Biochemist: The target is a bacterial transcriptional regulator: MPEITRFYGIVIKMYFGDHLPPHFHAIYGEYVGMFNINTLEMIEGDLPKRAREMIIEWASKYQNELLDIWESQKFIRLPGLE

The starting antibody Fv, numbered sequentially along each of its chains, H: and L:, is: VH: EVQLVESGGGLVQPGGSLRLSCAASGFTFSEYAMNWVRQAPGKGLEWVSWILALRNLTYYADSVKGRFTISRDNAKNSLSLQMNSLRDEDTAVYYCARLFTTKKGQGLDVWGQGTTVTVSS VL: DIQMTQSPSSVSASVGDRVTITCRASQGIGNSFAWYQQKPGKAPKFLIYAYDILQSGVPSRFSGSGSGTDFTLTISSLQPEDFATYYCLQHTRGTVTFGGGTKVEIK

Folding the sequences together gives this model.
């Protein structure tokens, strides 16, 4: 399961699916959330508010890169937050 | 019942300002990203702006960037659009709309009835 | 910028006809695609999302399909209440773009 980046105990991973919106998973300890890349909303799962805020901040900076990875279906690591 | 009600439309001269409001009820407003969409008389739909639920991350159509500001007050279940430097081409019915986002997809699933803005000398 | 080109701009049809409306994206948008119906003087109504999933309460005569950048709305047997303008919509990269609309007129 390819890891895109990690920061502050949060791990960002992507999986591809033909009929799902562009998305990524964020793992923080026992918490897991699924995020829509286009809307940056958490669409499944549970994460502490502070973790969600850092994930949205990171994803907003790399939104275009995340969509490019999704469209190409080739994993590339991205920089973390900061 | 899920409901969105726009207000604040009116007649304004070019270069003027208006502030639109959208009152939300029947759902947890703070959990949904919100949008403004407009429709000029006899024309199609044009997206204007949206604002993310959890953070105040905002997106704007190029035609309104720098002139319009979307904002929200989650305590009051209220969405706003501050419109400055208004032009004739801003004349339209303005709708607020809720963005639903799920594992299966997304869309503007709830719309208000709209408020009319007329920019005319 | 993603452009949505919708065709035809209008269609005149009889009750019972099969009506097909298309929308083309200028680049790949995956399933970030929806269809809306609008009647005169009313707000748009959400019909279909993810290009082929019917919203609750939408009659089964409506269907959607898509391939790459090309998307289709089909009304299998046109009813009098289907007289409306139909819009496609995309939502990618933080932007939202509507197609130009297709007016369906009952002959």
């Amino acid at each position: 399961m390819p890891e895109i980046t990690r920061f502050y105990g949060i791990v960002i991973k992507m999986y591809f699916g033909d009929h799902l919106p562009p998305h990524f998973h964020a793992i923080y300890g026992e918490y897991v959330g699924m995020f829509n890349i286009n809307t940056l909303e958490m669409i499944e799962g549970d994460l502490p508010k502070r973790a969600r805020e850092m994930i949205i901040e990171w994803a907003s900076k790399y939104q275009n890169e995340l969509l490019d990875i999704w469209e190409s279906q080739k994993f590339i690591r991205l920089p973390g937050l900061e | 019942e899920v409901q969105l009600v726009e207000s604040g439309g009116g007649l304004v001269q070019p270069g003027g300002s208006l502030r639109l409001s959208c009152a939300a009820s029947g759902f947890t407003f703070s959990e949904y990203a919100m949008n403004w969409v407009r429709q000029a008389p006899g024309k199609g739909l044009e997206w204007v702006s949206w604002i993310l639920a959890l953070r105040n991350l905002t997106y704007y159509a190029d035609s309104v960037k720098g002139r319009f500001t979307i904002s929200r007050d989650n305590a009051k279940n209220s969405l706003s659009l501050q419109m400055n430097s208004l032009r004739d081409e801003d004349t339209a019915v303005y709708y607020c709309a809720r963005l639903f986002t799920t594992k299966k997809g997304q869309g503007l699933d709830v719309w208000g009835q709209g408020t009319t803005v007329t920019v005319s000398s | 910028d993603i452009q949505m080109t919708q065709s035809p701009s209008s269609v005149s049809a009889s009750v019972g006809d099969r009506v097909t409306i298309t929308c083309r994206a200028s680049q790949g948008i995956g399933n970030s695609f929806a269809w809306y119906q609008q009647k005169p003087g009313k707000a748009p109504k959400f019909l279909i999302y993810a290009y082929d999933i019917l919203q609750s309460g939408v009659p089964s005569r409506f269907s959607g399909s898509g391939s790459g950048t090309d998307f289709t709305l089909t009304i299998s047997s046109l009813q009098p209440e289907d007289f409306a303008t139909y819009y496609c919509l995309q939502h990618t990269r933080g932007t939202v773009t509507f197609g130009g609309g297709t007016k369906v007129e009952i002959k």

Structural biologist: All the structures and binding effects here are computed predictions about the interface, not measurements.

Biochemist: H:Arg55 lies against target Glu53, while L:Gly30 has no steady contact. Do H:Arg55Ile and L:Gly30Tyr impair binding?

Structural biologist: No, they improve predicted binding, and this variant becomes the parent sequence. H:Ile55 meets target Glu53, Ile56 and Glu57, and L:Tyr30 reaches target Pro22, Trp70 and Glu71, although H:Tyr59 loses a hydrogen bond to target Gln63. Both swaps probably bury more surface, but their effects can't be separated.

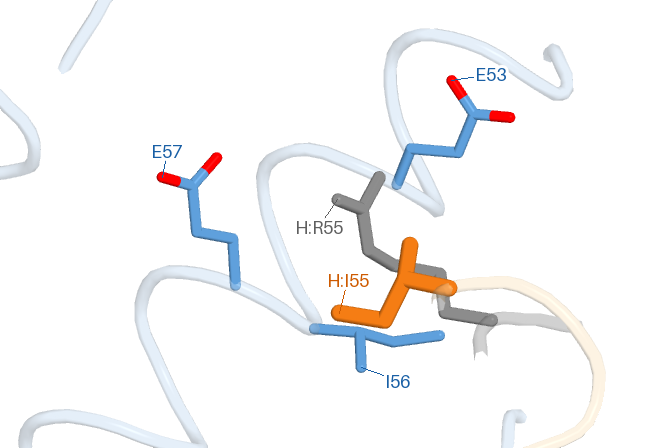
H:Arg55Ile is shown with the old side chain gray, the new one orange, and target Glu53, Ile56 and Glu57 blue. Here and below, any dashes link polar atoms that lie close in one sampled model; the description keeps to bonds found in a majority of the models.

Biochemist: L:Arg93 forms salt bridges with target Asp68 and Glu71 and hydrogen bonds with Asn38 and Asn64. I'm considering ordering L:Arg93His with L:Tyr30Trp, which changes the ring against target Pro22. Better or worse?

Structural biologist: Far worse in the prediction, with no reliable binding pose. Histidine is shorter and mostly uncharged, so it probably can't keep the salt bridges, though the bulkier tryptophan may contribute.

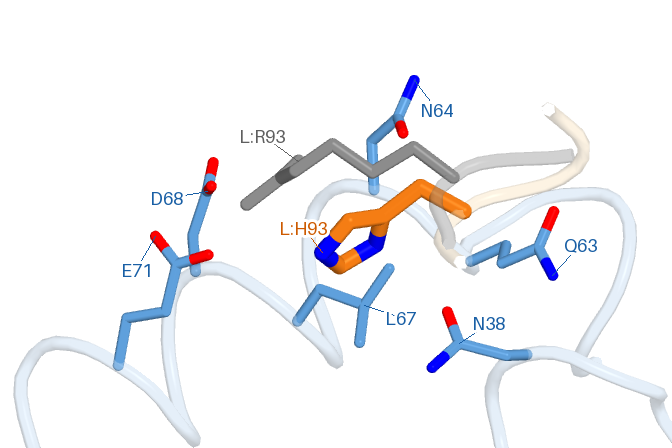
L:Arg93His is overlaid on the parent pose near target Asn64, Asp68 and Glu71.

Biochemist: H:Thr102 only grazes target Asn36 and Ile43. What does H:Thr102Phe do to affinity?

Structural biologist: It raises predicted affinity and joins the parent sequence. The ring merely brushes target Ile43, so the contacts don't explain the gain.

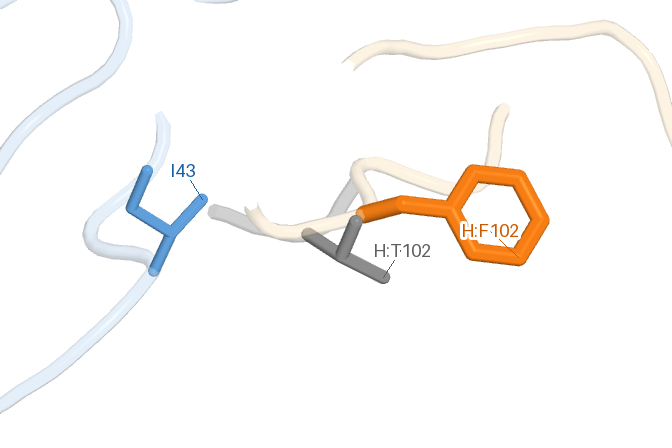
H:Thr102Phe appears beside target Ile43.

Biochemist: H:Leu57 and H:Phe102 skim target Ser60 and Ile43 respectively, and H:Gln106 rests on target Thr39. Is combining H:Leu57Thr, H:Phe102Thr and H:Gln106Tyr neutral?

Structural biologist: No, it's predicted to be detrimental. Both threonines keep the faint contacts, and H:Tyr106 adds packing against target Asn36 and Asn38, hydrogen-bonding to the latter. Undoing the helpful phenylalanine is the likeliest cost.

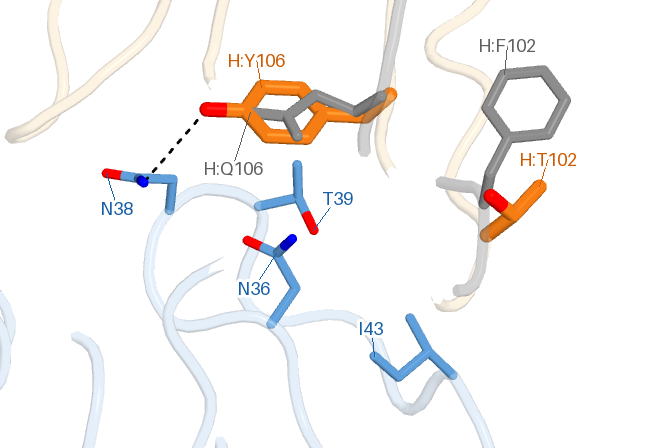
H:Gln106Tyr and H:Phe102Thr are shown with target Asn36, Asn38, Thr39 and Ile43.

Biochemist: H:Ile55 sits against target Ile56, H:Thr101 hydrogen-bonds to target Thr39 and Glu41, and H:Lys103 pairs with target Glu44. Do H:Ile55Val, H:Thr101Phe and H:Lys103Arg impair binding?

Structural biologist: Yes, predicted binding is severely impaired, and the antibody's placement becomes uncertain. I suspect H:Phe101, which is bulky and lacks the bonding hydroxyl, but it isn't tested alone.

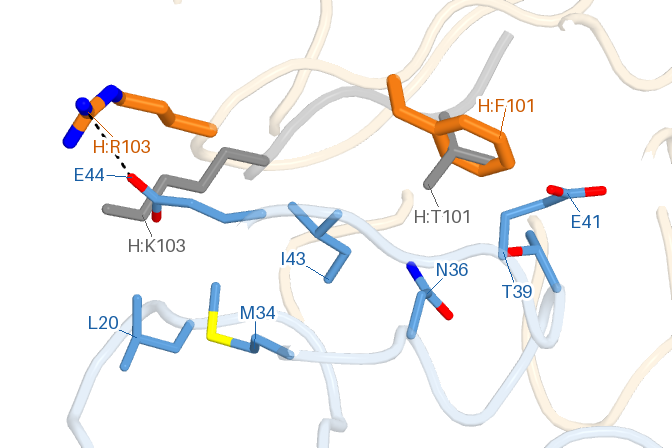
H:Thr101Phe and H:Lys103Arg are shown near target Thr39, Glu41 and Glu44.

Biochemist: H:Tyr59 lightly touches target Leu40, Ser60 and Gln63. L:Asn31 hydrogen-bonds to the target's His19 backbone, and L:Ser32 to its Asn38. Would a variant with H:Tyr59Asn, L:Asn31Leu and L:Ser32Asn bind better or worse?

Structural biologist: Worse; computed binding drops sharply, leaving no trustworthy pose to inspect. Disturbing the light chain's hydrogen bonds could be responsible, as could removing the tyrosine ring.

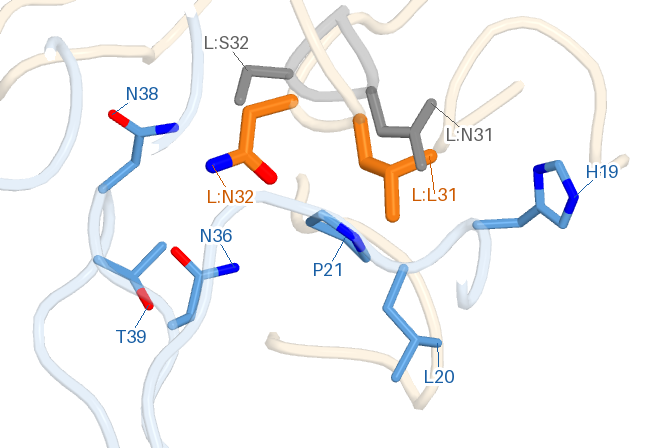
L:Asn31Leu and L:Ser32Asn are overlaid on the parent pose near target His19, Pro21 and Asn38.

Biochemist: L:Arg93 still bridges target Asp68 and Glu71 and lies along Leu67. What does L:Arg93Asn alone do to affinity?

Structural biologist: It greatly lowers predicted affinity, and no convincing complex emerges. This isolates the arginine's importance. Asparagine can hydrogen-bond, but presumably lacks the reach and positive charge this acidic patch calls for.

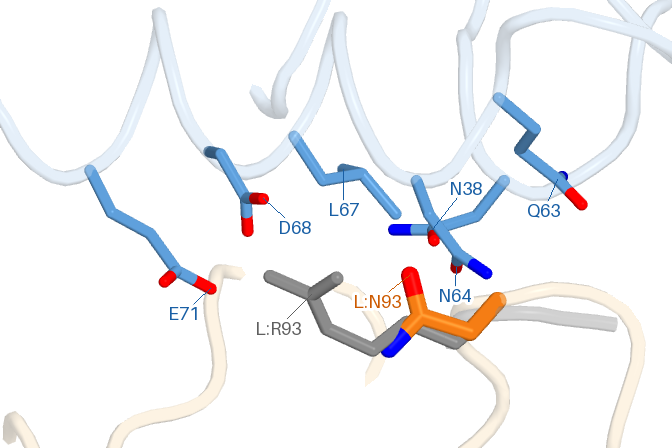
L:Arg93Asn is overlaid on the parent pose beside target Leu67, Asp68 and Glu71.

Biochemist: H:Thr101 nestles among target Asn36, Thr39, Glu41 and Ile43, and H:Gln106 also touches that Thr39. Are H:Thr101Ser and H:Gln106Leu neutral together?

Structural biologist: No, they're predicted to be strongly detrimental. H:Ser101 keeps the hydrogen bonds but loses its packing, while H:Leu106 still meets target Thr39. L:Arg93 also loses its bond to the target's Asn64 backbone. Threonine's methyl group may matter, or leucine may suit these polar surroundings poorly.

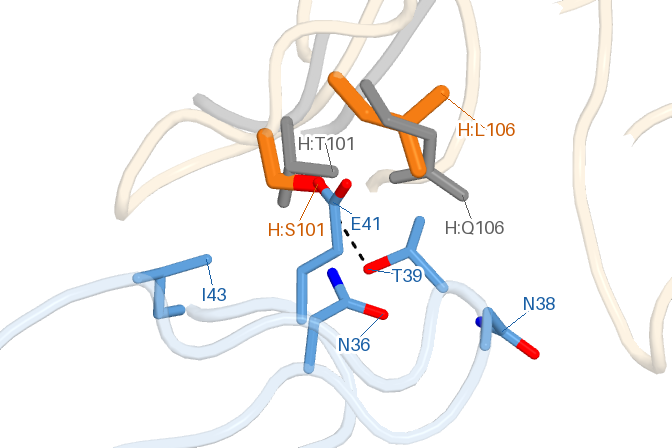
H:Thr101Ser and H:Gln106Leu appear with target Asn36, Thr39, Glu41 and Ile43.

Biochemist: H:Leu52 contacts target Leu40, while H:Glu31 and H:Leu57 just graze target Glu41 and Ser60 respectively. Do H:Glu31Asp, H:Leu52Val and H:Leu57Thr impair binding?

Structural biologist: No, modelled binding improves, and all three enter the parent sequence. H:Val52 now meets target Ile56, H:Thr57 settles against target Ser60, and H:Asp31 edges toward target Arg52. H:Ala53 also gains contact with target Glu41. Shorter side chains may let these loops seat better, though no single swap can take the credit.

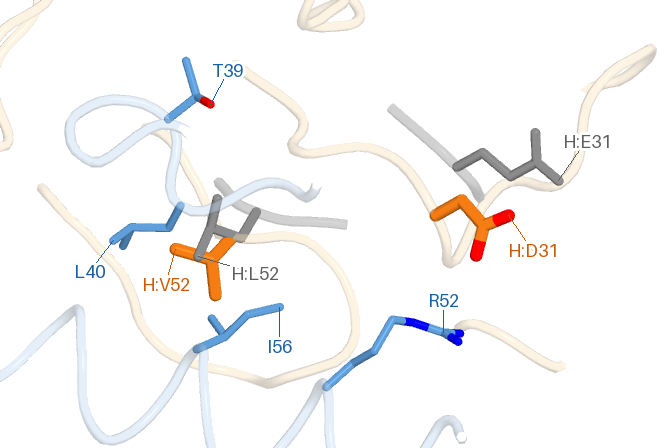
H:Leu52Val and H:Glu31Asp are shown with target Leu40, Arg52 and Ile56.

Biochemist: H:Thr28 makes no lasting target contact. If I order H:Thr28Asn, should I expect better or worse binding?

Structural biologist: Neither; the prediction is about the same, so the parent sequence stays. Asparagine doesn't engage the target either, which probably explains the indifference.

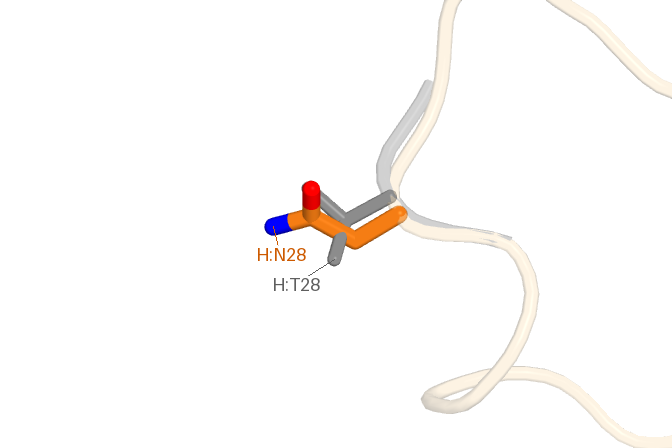
H:Thr28Asn is shown with no target residue close enough to draw.

Biochemist: H:Ala53 touches target Glu41, H:Thr101 hydrogen-bonds to it, and L:Asn31 lies against target Leu20 and Pro21. What do H:Ala53Met, H:Thr101Glu and L:Asn31Asp do to affinity?

Structural biologist: They lower predicted affinity steeply, and the binding mode is unresolved. H:Glu101 would plausibly repel target Glu41, although crowding by methionine or the aspartate's charge could also hurt.

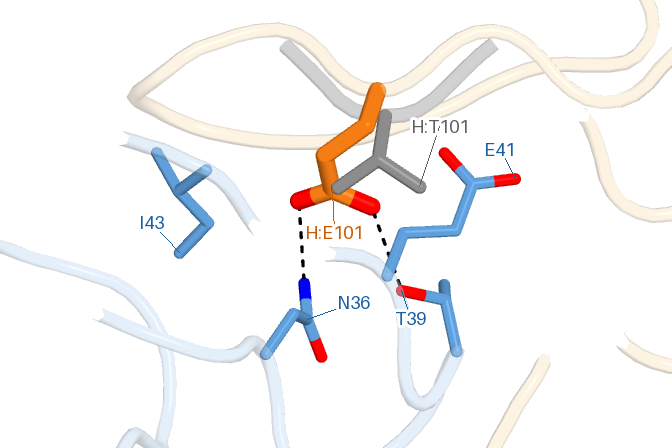
H:Thr101Glu appears among target Asn36, Thr39, Glu41 and Ile43.

Biochemist: H:Asp31 has only glancing contact with target Glu41 and Arg52. Is H:Asp31Leu neutral?

Structural biologist: Yes, it's predicted to be neutral, and it isn't kept. Leucine skims the same residues while other contacts shuffle, suggesting that this peripheral position doesn't need a negative charge.

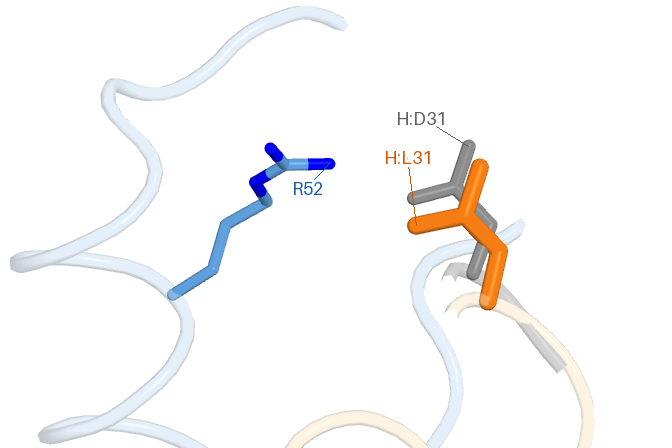
H:Asp31Leu is shown beside target Arg52.

Biochemist: H:Trp50 rests against target Thr39. Does H:Trp50Gln impair binding?

Structural biologist: Yes, predicted binding suffers badly, with no dependable pose. Beyond touching the target, the large ring may brace the neighbouring antibody loops in a way that flexible glutamine can't.

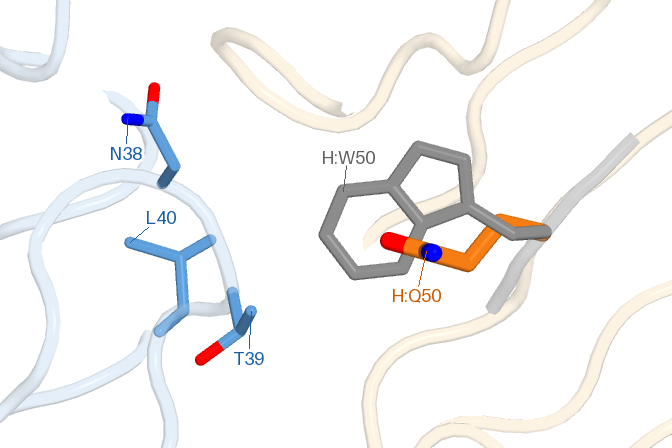
H:Trp50Gln is overlaid on the parent pose near target Asn38, Thr39 and Leu40.

Biochemist: L:Thr92 hydrogen-bonds to target Asn38. Would L:Thr92Asn bind better or worse than the parent sequence?

Structural biologist: Neither; computed binding is about the same, and threonine stays. The new asparagine also hydrogen-bonds to target Asn38, so either small polar residue seems to serve.

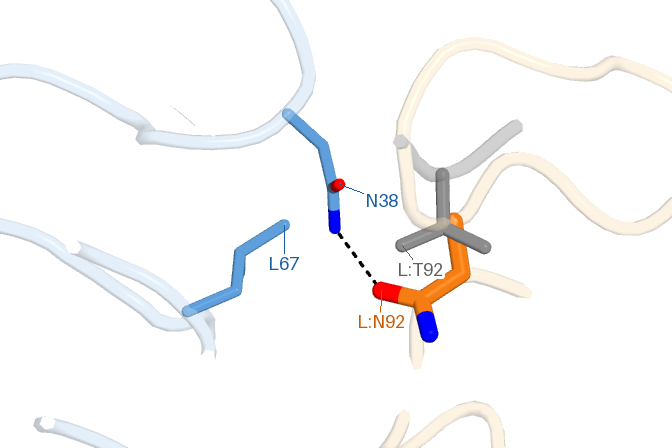
L:Thr92Asn appears with target Asn38 and Leu67.

Biochemist: L:Ser32 hydrogen-bonds to target Asn38 too. What does L:Ser32His do to affinity?

Structural biologist: It lowers predicted affinity. Histidine presses against target Pro22 and Asn38 but loses the hydrogen bond, and nearby L:Tyr30 loses contact with target Leu20. A small hydroxyl probably fits this spot better than a ring.

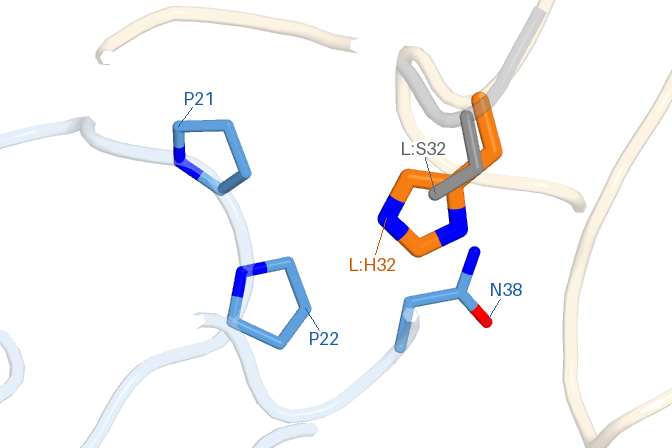
L:Ser32His is shown with target Pro21, Pro22 and Asn38.

Biochemist: H:Tyr32 brushes target Glu41, H:Leu99 sits on target Thr39, and H:Lys103 makes its salt bridge with target Glu44. Are H:Tyr32Val, H:Leu99Gly and H:Lys103Ile neutral together?

Structural biologist: No, they're predicted to be highly detrimental, and the antibody can't be placed with confidence. Isoleucine can't form the salt bridge, and the smaller valine and glycine could leave gaps. Any of these might explain it.

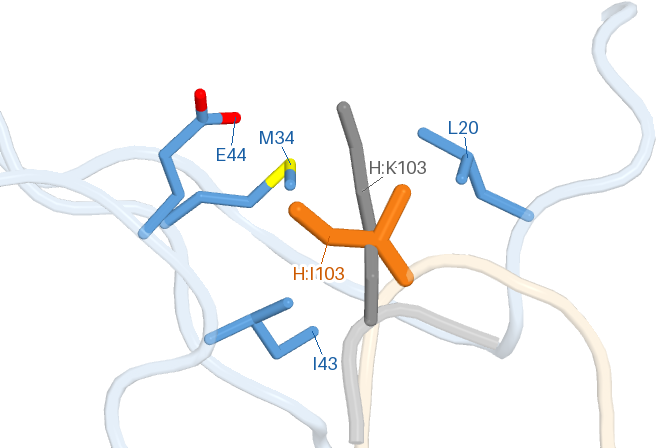
H:Lys103Ile appears near target Leu20, Met34, Ile43 and Glu44.

Biochemist: In the parent sequence, H:Asp31 grazes target Glu41 and Arg52, H:Lys103 pairs with target Glu44, and L:Thr92 bonds to target Asn38. Do H:Asp31Arg, H:Lys103Ser and L:Thr92Ile impair binding?

Structural biologist: Yes, modelled binding is much weaker. H:Ser103 loses the salt bridge, L:Ile92 touches target Asn38 without a hydrogen bond, and H:Arg31 only skims target Glu41. The lost polar interactions are plausible causes, though their shares are unknown.

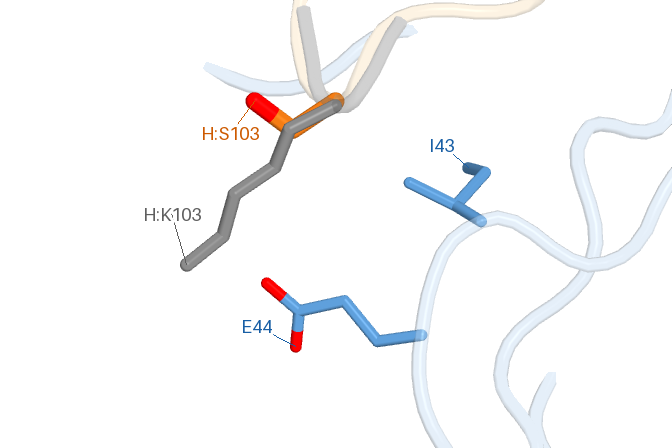
H:Lys103Ser is shown beside target Ile43 and Glu44.

Biochemist: H:Gln106 contacts target Thr39, while L:Phe33 and L:Thr95 have no consistent target contact. If I order H:Gln106Tyr with L:Phe33Leu and L:Thr95Arg, is binding better or worse?

Structural biologist: Better; predicted binding improves, and all three are kept. H:Tyr106 spreads across target Asn36, Asn38 and Thr39. Neither new light-chain residue engages the target, but L:Tyr30 gains a hydrogen bond to target Glu71, while H:Trp50 loses contact with target Thr39. The new ring's coverage may help, but it also appeared in a weaker variant, so the light-chain swaps may matter indirectly.

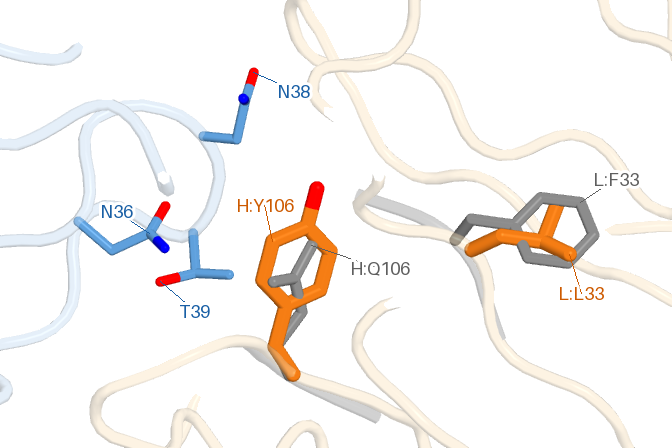
H:Gln106Tyr and L:Phe33Leu are shown with target Asn36, Asn38 and Thr39.

Biochemist: Which design is best overall?

Structural biologist: That variant, which has a confidently modelled interface and far better predicted binding than the start. It carries H:Glu31Asp, H:Leu52Val, H:Arg55Ile, H:Leu57Thr, H:Thr102Phe, H:Gln106Tyr, L:Gly30Tyr, L:Phe33Leu and L:Thr95Arg.

Its sequence is: VH: EVQLVESGGGLVQPGGSLRLSCAASGFTFSDYAMNWVRQAPGKGLEWVSWIVALINTTYYADSVKGRFTISRDNAKNSLSLQMNSLRDEDTAVYYCARLFTFKKGYGLDVWGQGTTVTVSS VL: DIQMTQSPSSVSASVGDRVTITCRASQGIYNSLAWYQQKPGKAPKFLIYAYDILQSGVPSRFSGSGSGTDFTLTISSLQPEDFATYYCLQHTRGRVTFGGGTKVEIK

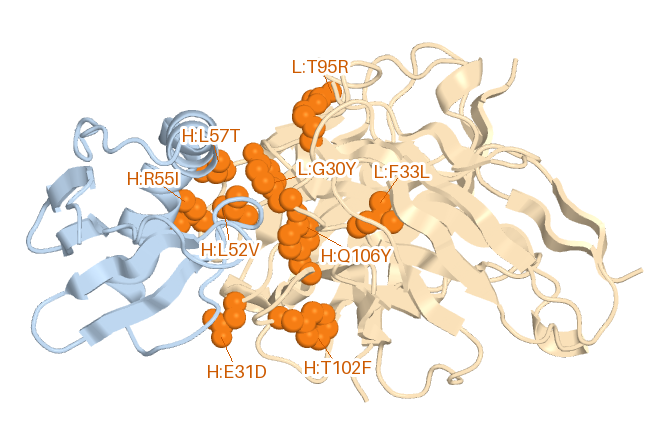
The final complex shows the target in pale blue and the antibody in pale orange, with side chains changed from the start as orange spheres.

Biochemist: So what does this target want from a binder?

Structural biologist: The predictions favor a close fit around the target's stretch from Asn36 to Glu41. H:Thr101 supplies both hydrogen bonds and compact packing there, H:Leu99 and H:Tyr106 cover target Thr39, and small polar residues at L:32 and L:92 suit target Asn38. They also favor long, positive side chains at the acidic patches, with L:Arg93 facing target Asp68 and Glu71, and H:Lys103 facing target Glu44.

On the flanks, they favor aliphatic residues at H:52, H:54 and H:55 against the target helix bearing Ile56, and tyrosine at L:30 between target Pro22 and Glu71. H:Trp50 and H:Phe102 are preferred despite little direct contact, whereas H:28 and H:31 show some tolerance.

The clearest things to avoid, each predicted from a single swap, are shortening and neutralizing L:Arg93, removing the ring of H:Trp50, and putting a ring at L:32. Replacing H:Thr101 or H:Lys103 also looks unfavorable, though that evidence comes only from combined swaps.